Scientist: A loop phenylalanine, flanked by arginine and lysine, marks this site on NAD kinase from Syntrophomonas wolfei. The target sequence is: MKIILVNNRFKENTEKKAQEIAGQLSALNVEVIIDNGLDEPYAGTVDFIMVLGGDGTMLRAARRYGQRAIPVLGVNMGTVGFLSNIEINELAEYLPLILREEYSLEARMMLEVAVFQQQSLLTRVFCLNELLLRSNSPRMLSFALEISGQKLEPYRGDGLIVSTTTGSTAYSLSAGGPIADPQLDAFIVTPVASHIINKRPLVVSPEREISLHLLEEREAIIGIDGQIKMDFGAENRVLIKRAPHPLLMVNLKAKPFFTSIDRSLQRQ

The starting antibody Fv is: VH: EVQLVQSGAEVKKPGASVKVSCKASGYTFTDYAIHWVRQAPGQGLEWIGGISTYTGDTTYRRKFQGRVTMTADTSTSTVYMELSSLRSEDTAVYYCARDESYYDYLSGTFDYWGQGTLVTVSS VL: DVQVTQSPSSLSASVGDRVTITCRSSQSLVYSEGNTYLSWYLHKPGKAPQLLIYDVSNRFSGVPDRFSGSGSGTDFTLTISSLQPEDFATYYCLQATHFPLTFGQGTKVEIK

In silico complex, binder last:
């Protein structure tokens, strides 16, 4: 059995804990790869992914490994979030179940994001929470949104968020979008500081294709999960689709989404 | 308009503590981490640590571990840095700075800064 | 800790001059998905630092076109194509790929 441990480069205690866990797993004849983000993603066959950290560490794991249909377990290291399933002090209790593959999986929709320069594909990335288009200057953007070839009236403002339902509690929420049940598949399209009064958030079928491009030359940024940034100009467009595979989140311990909403949004 | 407004200058004796505040406005407070950076007289900039305003999670430079505590109050959009067991070498201007990454993922892009708070430690 | 060394430590220049400041890291600053967390700041006495360049080469909002950043891996450069009176200041690079975050020692740009 081969496991990837994903940890956070800025937390010395997560690195130390990852080494301790790797030692425990090695004593059980489990091969362990540690991924702190400094090396390329492990390309070989892997049976399980364990994320040691909060939602941000899970986002990196999802982008690196989410299209590979590998079970991913979030292990909370003391930060409160939406994507962890067990606490670090419970790991020893649940480890036998992990090794016997006695757990359920919850599928979470991901975005496939393709950025073009004119007609050429520049890059393709995957995303668990959201794509953000935003201004990179004091000036607002003028941009076009197309949904499955249907061109909406132009947008003017600071930008736009295209979110999964998992991302509905992140940037999209701060920009005025709805909280969505993460078991639903949908796009949530949320304007950021729109100067057009009646541009409301949209909930869109996951079968649609969403396209964005600027209508004037402006300095803009595409942000992916709040962690990757790319320059975006008048020569670019982005195409957003549902990713071919969902993230497969491991469920060992019931974690009620709805009873935790107020607490997770106010203080964590 | 993004603003970070810090509390006023402090004079402290060795062994005391200081608590500096940084009040944020003009943006959604929980969307951005806050870091603290200091500059001692005649020296360069030194990173102290950062706090996620989303989760409350903190990361401190090793030399400050055990002496520094950072907290965030979302109801007032204010971050606090408390430095204890002050020494004369802690005399510096202390800045808060906003980082665009608010998950537990730091980008280290300090786009907006507070005006600075002079802390003087003398006997 | 990752060492970040700026060169020169100081320089004298006239308005209109082209100024080049280098920043060298003891380790590669490339992170996940090719991200390189190297930024440049301008700092004047009695003022807060100001962000100029992030992610090696991206100008921050409102920063004039005369400022540009370049480099890769361990070697990075800030260039001011035509120095202006407001550009006399101390410049810092910051690496944020590795824990802890570390600034260069600074480069003071003085009027000739």
């Amino acid at each position: 059995m081969k496991i990837i441990l994903v940890n956070n480069r800025f937390k010395e205690n997560t690195e130390k804990k990852a080494q301790e866990i790797a030692g425990q797993l090695s004593a059980l004849n489990v091969e362990v790869i540690i991924d702190n983000g400094l090396d390329e993603p492990y390309a070989g066959t892997v049976d399980f992914i364990m994320v040691l950290g909060g939602d941000g560490t899970m986002l990196r794991a999802a982008r690196r490994y989410g299209q590979r249909a590998i079970p991913v377990l979030g292990v909370n290291m003391g930060t409160v979030g939406f994507l962890s399933n067990i606490e670090i002090n419970e790991l020893a209790e649940y480890l036998p179940l992990i090794l016997r593959e006695e757990y359920s999986l919850e599928a979470r929709m991901m975005l496939e994001v393709a950025v073009f320069q004119q007609q050429s594909l520049l890059t393709r990335v995957f995303c668990l929470n959201e794509l953000l288009l935003r201004s990179n200057s004091p000036r607002m953007l003028s941009f076009a949104l197309e949904i499955s070839g249907q061109k909406l009236e132009p947008y003017r403002g600071d930008g736009l968020i295209v979110s999964t339902t998992t991302g509905s509690t992140a940037y999209s929420l701060s920009a005025g979008g709805p909280i969505a049940d993460p078991q639903l598949d949908a796009f949530i399209v949320t304007p950021v500081a729109s100067h057009i009064i009646n541009k409301r958030p949209l909930v869109v079928s996951p079968e649609r294709e969403i396209s964005l491009h600027l209508l004037e030359e402006r300095e803009a940024i595409i942000g992916i999960d709040g962690q990757i940034k790319m320059d975006f100009g008048a020569e670019n467009r982005v195409l957003i689709k549902r990713a071919p595979h969902p993230l497969l989140m491991v469920n060992l311990k019931a974690k009620p989404f709805f009873t935790s909403i107020d607490r997770s949004l106010q203080r964590q | 308009e993004v603003q970070l407004v810090q509390s006023g200058a402090e004079v402290k004796k060795p062994g005391a503590s200081v608590k500096v505040s940084c009040k944020a406005s003009g943006y959604t407070f929980t969307d951005y981490a806050i870091h603290w950076v200091r500059q001692a007289p005649g020296q360069g900039l030194e990173w102290i640590g950062g706090i996620s305003t989303y989760t409350g999670d903190t990361t401190y430079r090793r030399k400050f571990q055990g002496r520094v505590t950072m907290t965030a109050d979302t109801s007032t959009s204010t971050v606090y840095m408390e430095l204890s067991s002050l020494r004369s070498e802690d005399t510096a201007v202390y800045y808060c700075a906003r980082d665009e990454s608010y998950y537990d993922y730091l980008s280290g892009t300090f786009d907006y800064w507070g005006q600075g708070t002079l802390v003087t430690v003398s006997s | 800790d990752v060492q970040v060394t700026q060169s020169p430590s100081s320089l004298s220049a006239s308005v209109g001059d082209r100024v080049t400041i280098t920043c060298r890291s003891s380790q590669s600053l490339v992170y996940s998905e090719g991200n390189t967390y190297l930024s440049w700041y301008l700092h004047k006495p009695g003022k807060a630092p100001q962000l100029l360049i992030y992610d090696v080469s991206n100008r921050f909002s409102g920063v004039p076109d005369r400022f540009s950043g370049s480099g890769s891996g361990t070697d990075f450069t800030l260039t001011i194509s035509s120095l202006q009176p407001e550009d006399f200041a101390t410049y810092y690079c910051l690496q944020a790929t590795h824990f802890p975050l570390t600034f260069g020692q600074g480069t003071k740009v003085e009027i000739k």

Colleague: Every structure and outcome here is computed, with no experimental confirmation. H: and L: mark the antibody's heavy and light chains, each numbered sequentially, and unprefixed residues are the target's. The baseline is the best design so far.

Scientist: What happens to affinity with H:p.Tyr102Met and L:p.Ser32Trp? H:Tyr102 hydrogen-bonds to the Tyr171 backbone, and L:Ser32 pairs backbones with Gly37.

Colleague: Predicted affinity probably falls. H:Met102 rests against Ala170 and Tyr171, and L:Trp32 against Asp39, Glu40 and Pro41. That packing may not repay losing both hydrogen bonds and the L:Glu33 salt bridge to Arg63.

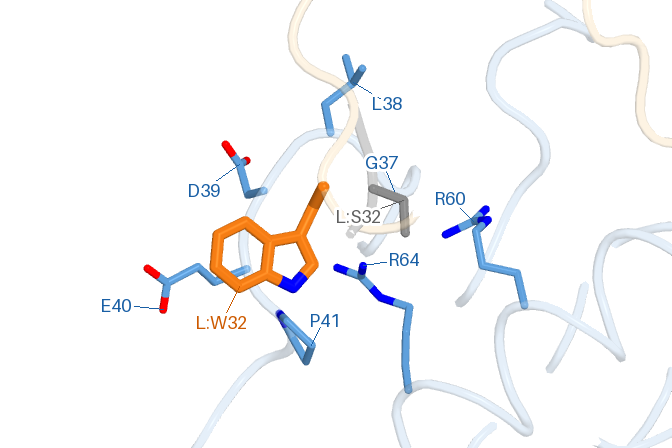
L:p.Ser32Trp, old side chain gray and new orange, with target residues including Gly37 and Pro41 in blue. Here and below, any dashes link polar atoms that lie close in one sampled model; the discussion ignores those that don't recur across predictions.

Scientist: Is binding worse after H:p.Thr30Asp and H:p.Ser52Asn? Neither original residue has a steady target contact.

Colleague: No, predicted binding is about the same. H:Asp30 forms a salt bridge with Arg267, while H:Asn52 finds no partner. Losing the bridge between H:Arg62 and Glu12 may offset the gain.

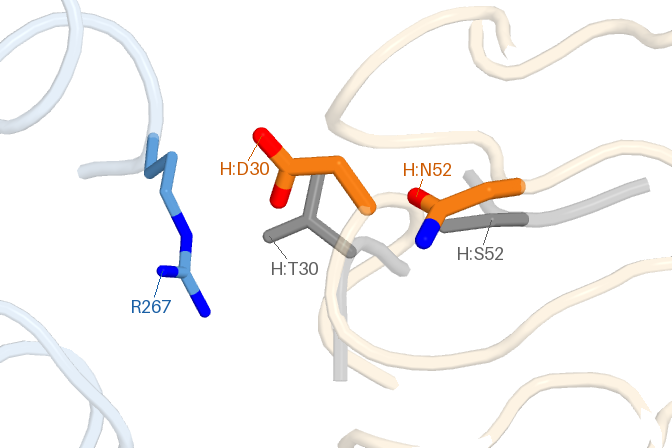
H:p.Thr30Asp and H:p.Ser52Asn, with Arg267.

Scientist: How would a mutant carrying H:p.Thr59Tyr and H:p.Leu106Trp fare? H:Thr59 grazes Phe10 and Lys11. H:Leu106 lies against Phe10, its backbone bonded to Arg9.

Colleague: Far better in the prediction, so it becomes the baseline. H:Tyr59 packs against Phe10 and Lys11, plausibly filling space threonine cannot reach, and H:Trp106 keeps leucine's contacts. H:Tyr102 also takes over the hydrogen bonds to Asn129 and Glu130 from H:Tyr103. Neither substitution can take sole credit.

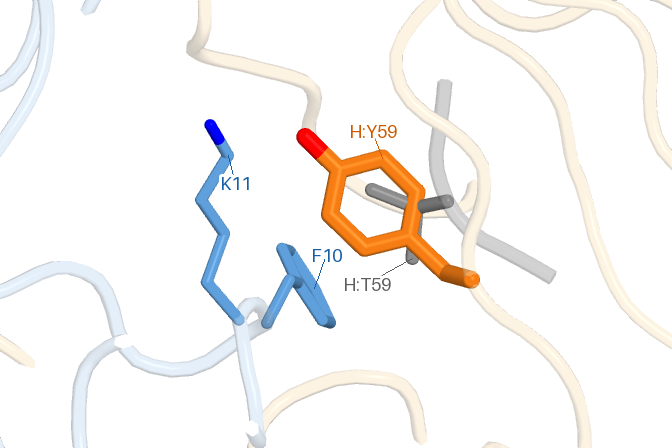
H:p.Thr59Tyr, with Phe10 and Lys11.

Scientist: Suppose I order H:p.Ser52Asn, H:p.Asp99Gly and H:p.Trp106Leu together. Only the tryptophan has steady contacts, with Arg9 and Phe10. Better or worse?

Colleague: Neither, modelled binding is about the same. H:Leu106 still meets Phe10 but lacks the Arg9 bond, and the other two stay unengaged. A new salt bridge from H:Asp31 to Arg267 may compensate.

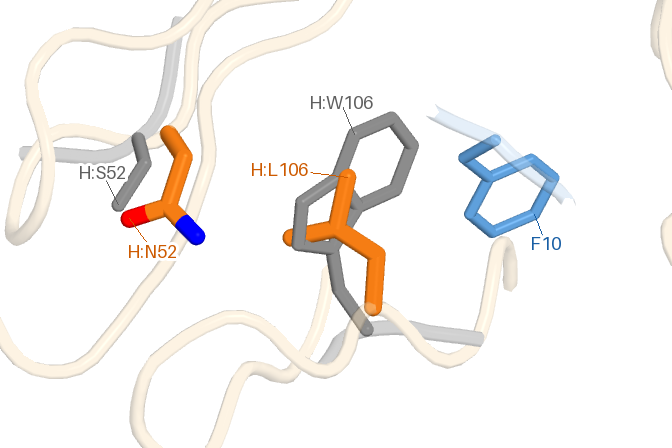
H:p.Trp106Leu and H:p.Ser52Asn, with Phe10.

Scientist: What do L:p.Tyr31Val and L:p.Phe99Tyr do to affinity? L:Tyr31 spans Arg9, Gly37 and Leu38, hydrogen-bonding to Arg60 and the Asn36 backbone. L:Phe99 touches Phe10.

Colleague: Predicted affinity falls. L:Tyr99 adds a hydrogen bond to Glu12, but L:Val31 only brushes Gly37 and Leu38. Valine lacks tyrosine's reach and hydroxyl, which probably outweighs that addition.

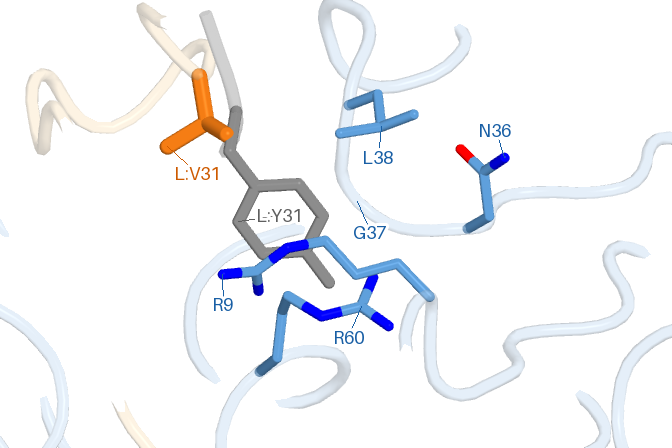
L:p.Tyr31Val, with Arg9, Asn36, Gly37, Leu38 and Arg60.

Scientist: Is binding worse after H:p.Ser52Asn, H:p.Tyr105Trp and H:p.Trp106Leu? The serine has no steady partner, the tyrosine leans on Gln227, and H:Trp106 meets Arg9 and Phe10.

Colleague: Yes, it is predicted to be far worse. The antibody shifts, H:Trp105 makes no lasting contact, and H:Asp57 loses its salt bridge to Lys11. The other two substitutions appear in an earlier neutral mutant, so suspicion falls on the larger ring fitting poorly beside Gln227.

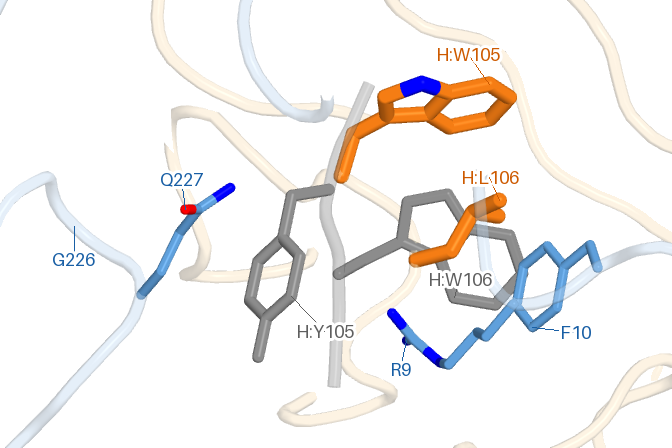
H:p.Trp106Leu and H:p.Tyr105Trp, with Arg9, Phe10 and Gln227.

Scientist: How would H:p.Thr30Asp, H:p.Ser52Asn and H:p.Trp106Leu fare together? Of the old residues, only the tryptophan steadily engages the target, at Arg9 and Phe10.

Colleague: Better, as modelled, making this the baseline. H:Leu106 preserves both contacts, H:Asp30 just reaches Arg267, and L:Arg59 gains a salt bridge to Glu219. Charge pairing may help, though the first two substitutions are neutral in the starting design. Tryptophan looks dispensable, which points to H:Tyr59 for the earlier gain.

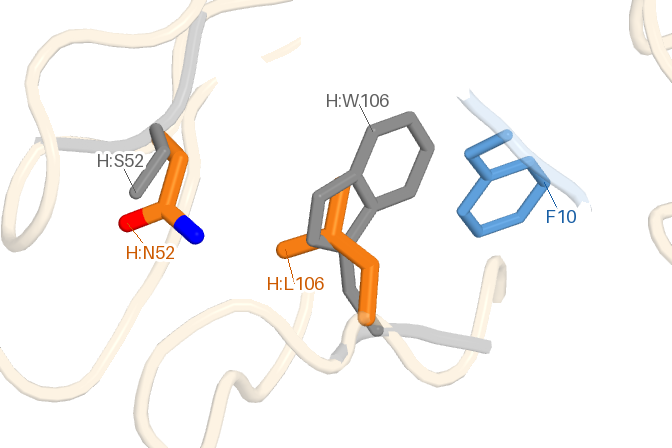
H:p.Trp106Leu and H:p.Ser52Asn, shown with Phe10.

Scientist: If I order H:p.Thr55Ser with H:p.Tyr103Phe, should I expect better or worse binding? The threonine's backbone bonds to Thr79, and the tyrosine sits against Asp55 and Ala170.

Colleague: Neither, expected binding is about the same. Those contacts survive, suggesting that threonine's methyl and tyrosine's hydroxyl contribute little.

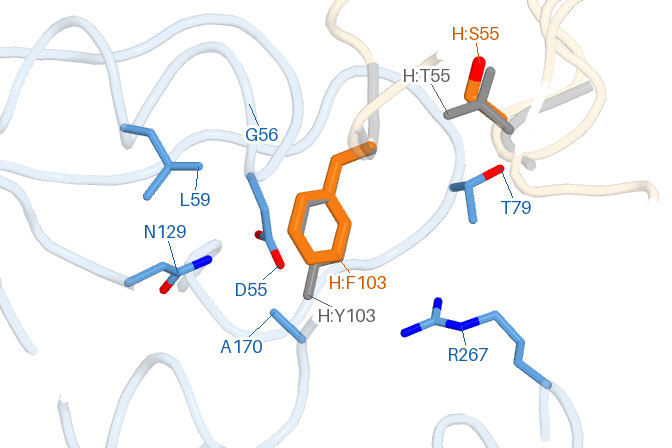
H:p.Tyr103Phe and H:p.Thr55Ser, with Asp55, Thr79 and Ala170.

Scientist: What happens to affinity with H:p.Tyr103Phe, L:p.Asn58Arg and L:p.Thr97Asp? H:Tyr103 touches Asp55 and Ala170, L:Asn58 skims Asp231, and the L:Thr97 backbone bonds to Arg9.

Colleague: Computed affinity falls sharply. H:Phe103 keeps its packing, and L:Arg58 gains a salt bridge to Asp231 and a bond to the Lys229 backbone. But L:Asp97 loses the Arg9 bond and L:Tyr31 releases Asn36, so disturbing this patch may be the cost.

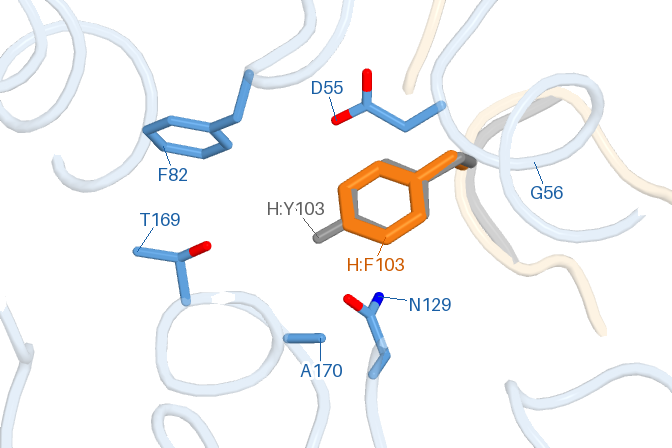
H:p.Tyr103Phe, with Asp55, Phe82 and Ala170.

Scientist: Is binding worse after L:p.Tyr31Glu alone? That tyrosine covers Arg9, Asn36 through Leu38, and Arg60.

Colleague: Yes, predicted binding is worse. L:Glu31 retains only Leu38. Even with arginines nearby, a negative charge apparently cannot replace the ring's broad packing and its hydrogen bonds.

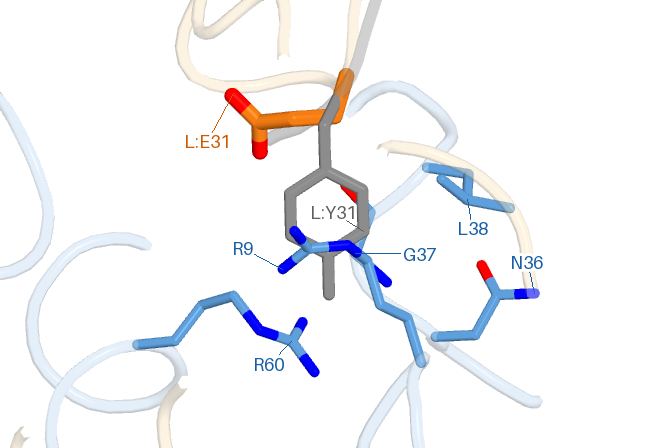
L:p.Tyr31Glu, with Arg9, Asn36, Leu38 and Arg60.

Scientist: How would H:p.Tyr103Phe, L:p.Val30Leu and L:p.Asn58Arg fare? The tyrosine meets Asp55 and Ala170, the valine grazes Leu38, and the asparagine grazes Asp231.

Colleague: Likely on par with the baseline, by prediction. H:Phe103 and L:Leu30 keep similar contacts. L:Arg58 bridges to Asp231 while L:Arg59 loses Glu219, perhaps an even trade. This also implicates L:p.Thr97Asp in the earlier sharp fall.

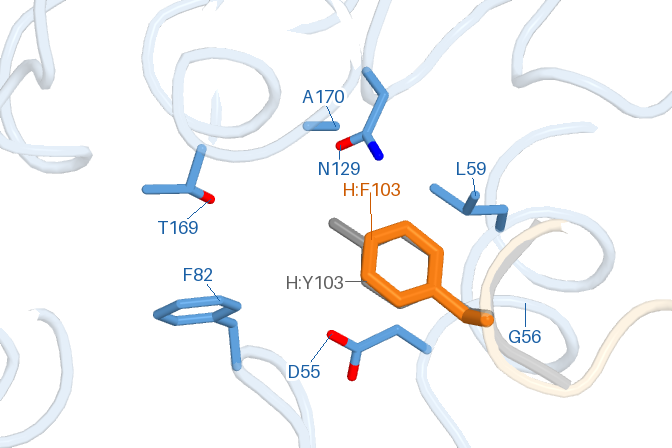
H:p.Tyr103Phe, with Asp55, Leu59 and Ala170.

Scientist: Say I order H:p.Asp30Thr, H:p.Thr55Asp and H:p.Gly56Ser. H:Asp30 brushes Arg267, the H:Thr55 backbone bonds to Thr79, and H:Gly56 has no steady partner. Better or worse?

Colleague: Worse, modelled binding drops. H:Thr30 loses touch with Arg267, H:Ser56 hardly reaches it, and H:Asp55 meets Thr79 without the hydrogen bond. That lost bond, the charge changes or the loss of glycine's flexibility could each contribute.

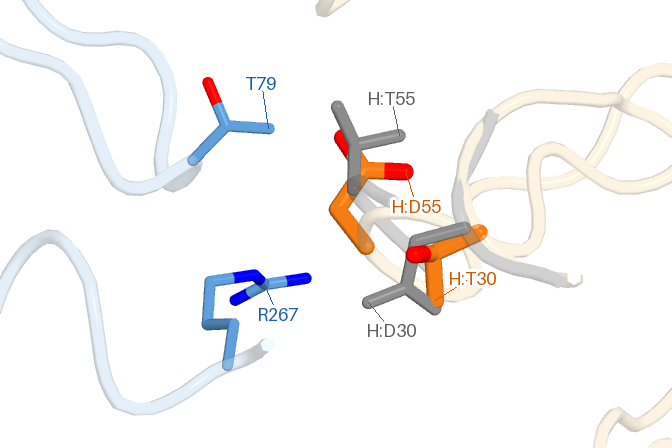
H:p.Thr55Asp and H:p.Asp30Thr, with Thr79 and Arg267.

Scientist: What do H:p.Tyr103Phe, H:p.Leu106Met and L:p.Asn35Ser do to affinity? The tyrosine contacts Asp55 and Ala170, the leucine Arg9 and Phe10, and the asparagine bonds to the Gln227 backbone.

Colleague: Predicted affinity rises slightly, and this becomes the baseline. H:Phe103 adds Leu59, H:Met106 keeps leucine's contacts, and L:Ser35 gives up the hydrogen bond. Better nonpolar packing may narrowly win out, though no substitution is isolated.

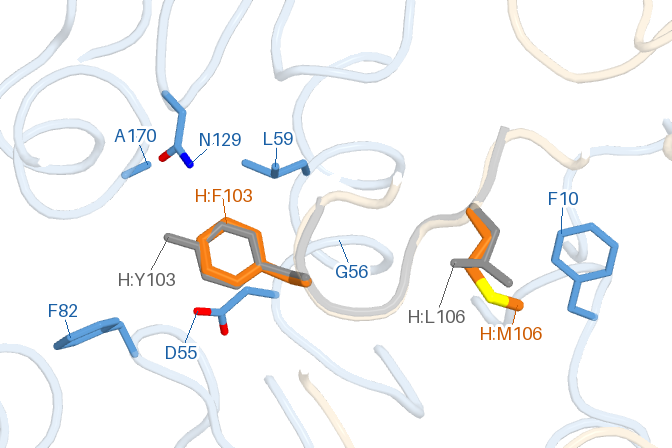
H:p.Tyr103Phe and H:p.Leu106Met, with Phe10, Asp55, Leu59 and Ala170.

Scientist: Is binding worse after H:p.Phe103Val and H:p.Tyr105Asn? H:Phe103 nestles among Asp55, Leu59 and Ala170. H:Tyr105 lies on Gln227 and bonds to its backbone.

Colleague: Yes, far worse in the prediction. H:Asn105 still touches and hydrogen-bonds to Gln227, but H:Val103 has no steady contact, and H:Tyr102 loses Leu59. Removing both rings probably leaves this part of the site underfilled.

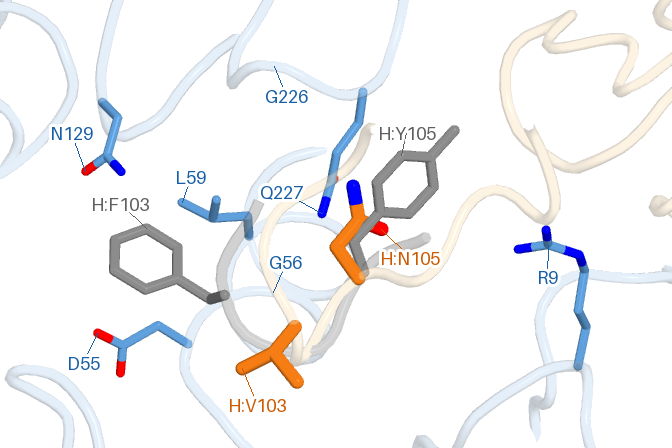
H:p.Tyr105Asn and H:p.Phe103Val, with Asp55, Leu59 and Gln227.

Scientist: Which design is best overall?

Colleague: The one carrying H:p.Thr30Asp, H:p.Ser52Asn, H:p.Thr59Tyr, H:p.Tyr103Phe, H:p.Leu106Met and L:p.Asn35Ser. Its interface is confidently modelled, and it is predicted to bind far better than the start. Its sequence is: VH: EVQLVQSGAEVKKPGASVKVSCKASGYTFDDYAIHWVRQAPGQGLEWIGGINTYTGDTYYRRKFQGRVTMTADTSTSTVYMELSSLRSEDTAVYYCARDESYFDYMSGTFDYWGQGTLVTVSS VL: DVQVTQSPSSLSASVGDRVTITCRSSQSLVYSEGSTYLSWYLHKPGKAPQLLIYDVSNRFSGVPDRFSGSGSGTDFTLTISSLQPEDFATYYCLQATHFPLTFGQGTKVEIK

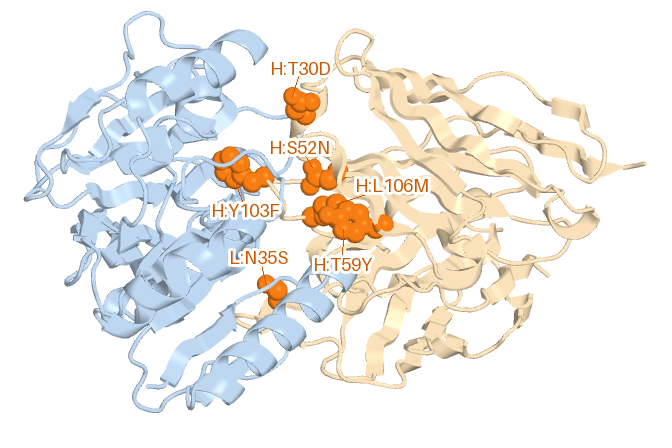
The final complex, target pale blue and antibody pale orange, with side chains that differ from the start as orange spheres.

Scientist: So what does this target want from a binder?

Colleague: The predictions favor well-fitted aromatic rings: H:Tyr59 against Phe10 and Lys11, L:Tyr31 across Asn36 through Leu38, H:Tyr102 bonding to Asn129 and Glu130, phenylalanine or tyrosine at H:103, and H:Tyr105 on Gln227. Beside Phe10, H:106 accepts leucine, methionine or tryptophan.

Polar contacts surround that core, including backbone bonds to Arg9 and salt bridges to Lys11, Arg63 and Lys229. H:Asp104 bonds to the backbone of Gly54, Gly56 and Thr57, though no mutant tests it.

The predictions disfavor valine or glutamate at L:31. On the evidence of combined substitutions, they also argue against shrinking H:103 and H:105 together, tryptophan at H:105, and aspartate at L:97 or H:55, where backbone hydrogen bonds are at stake.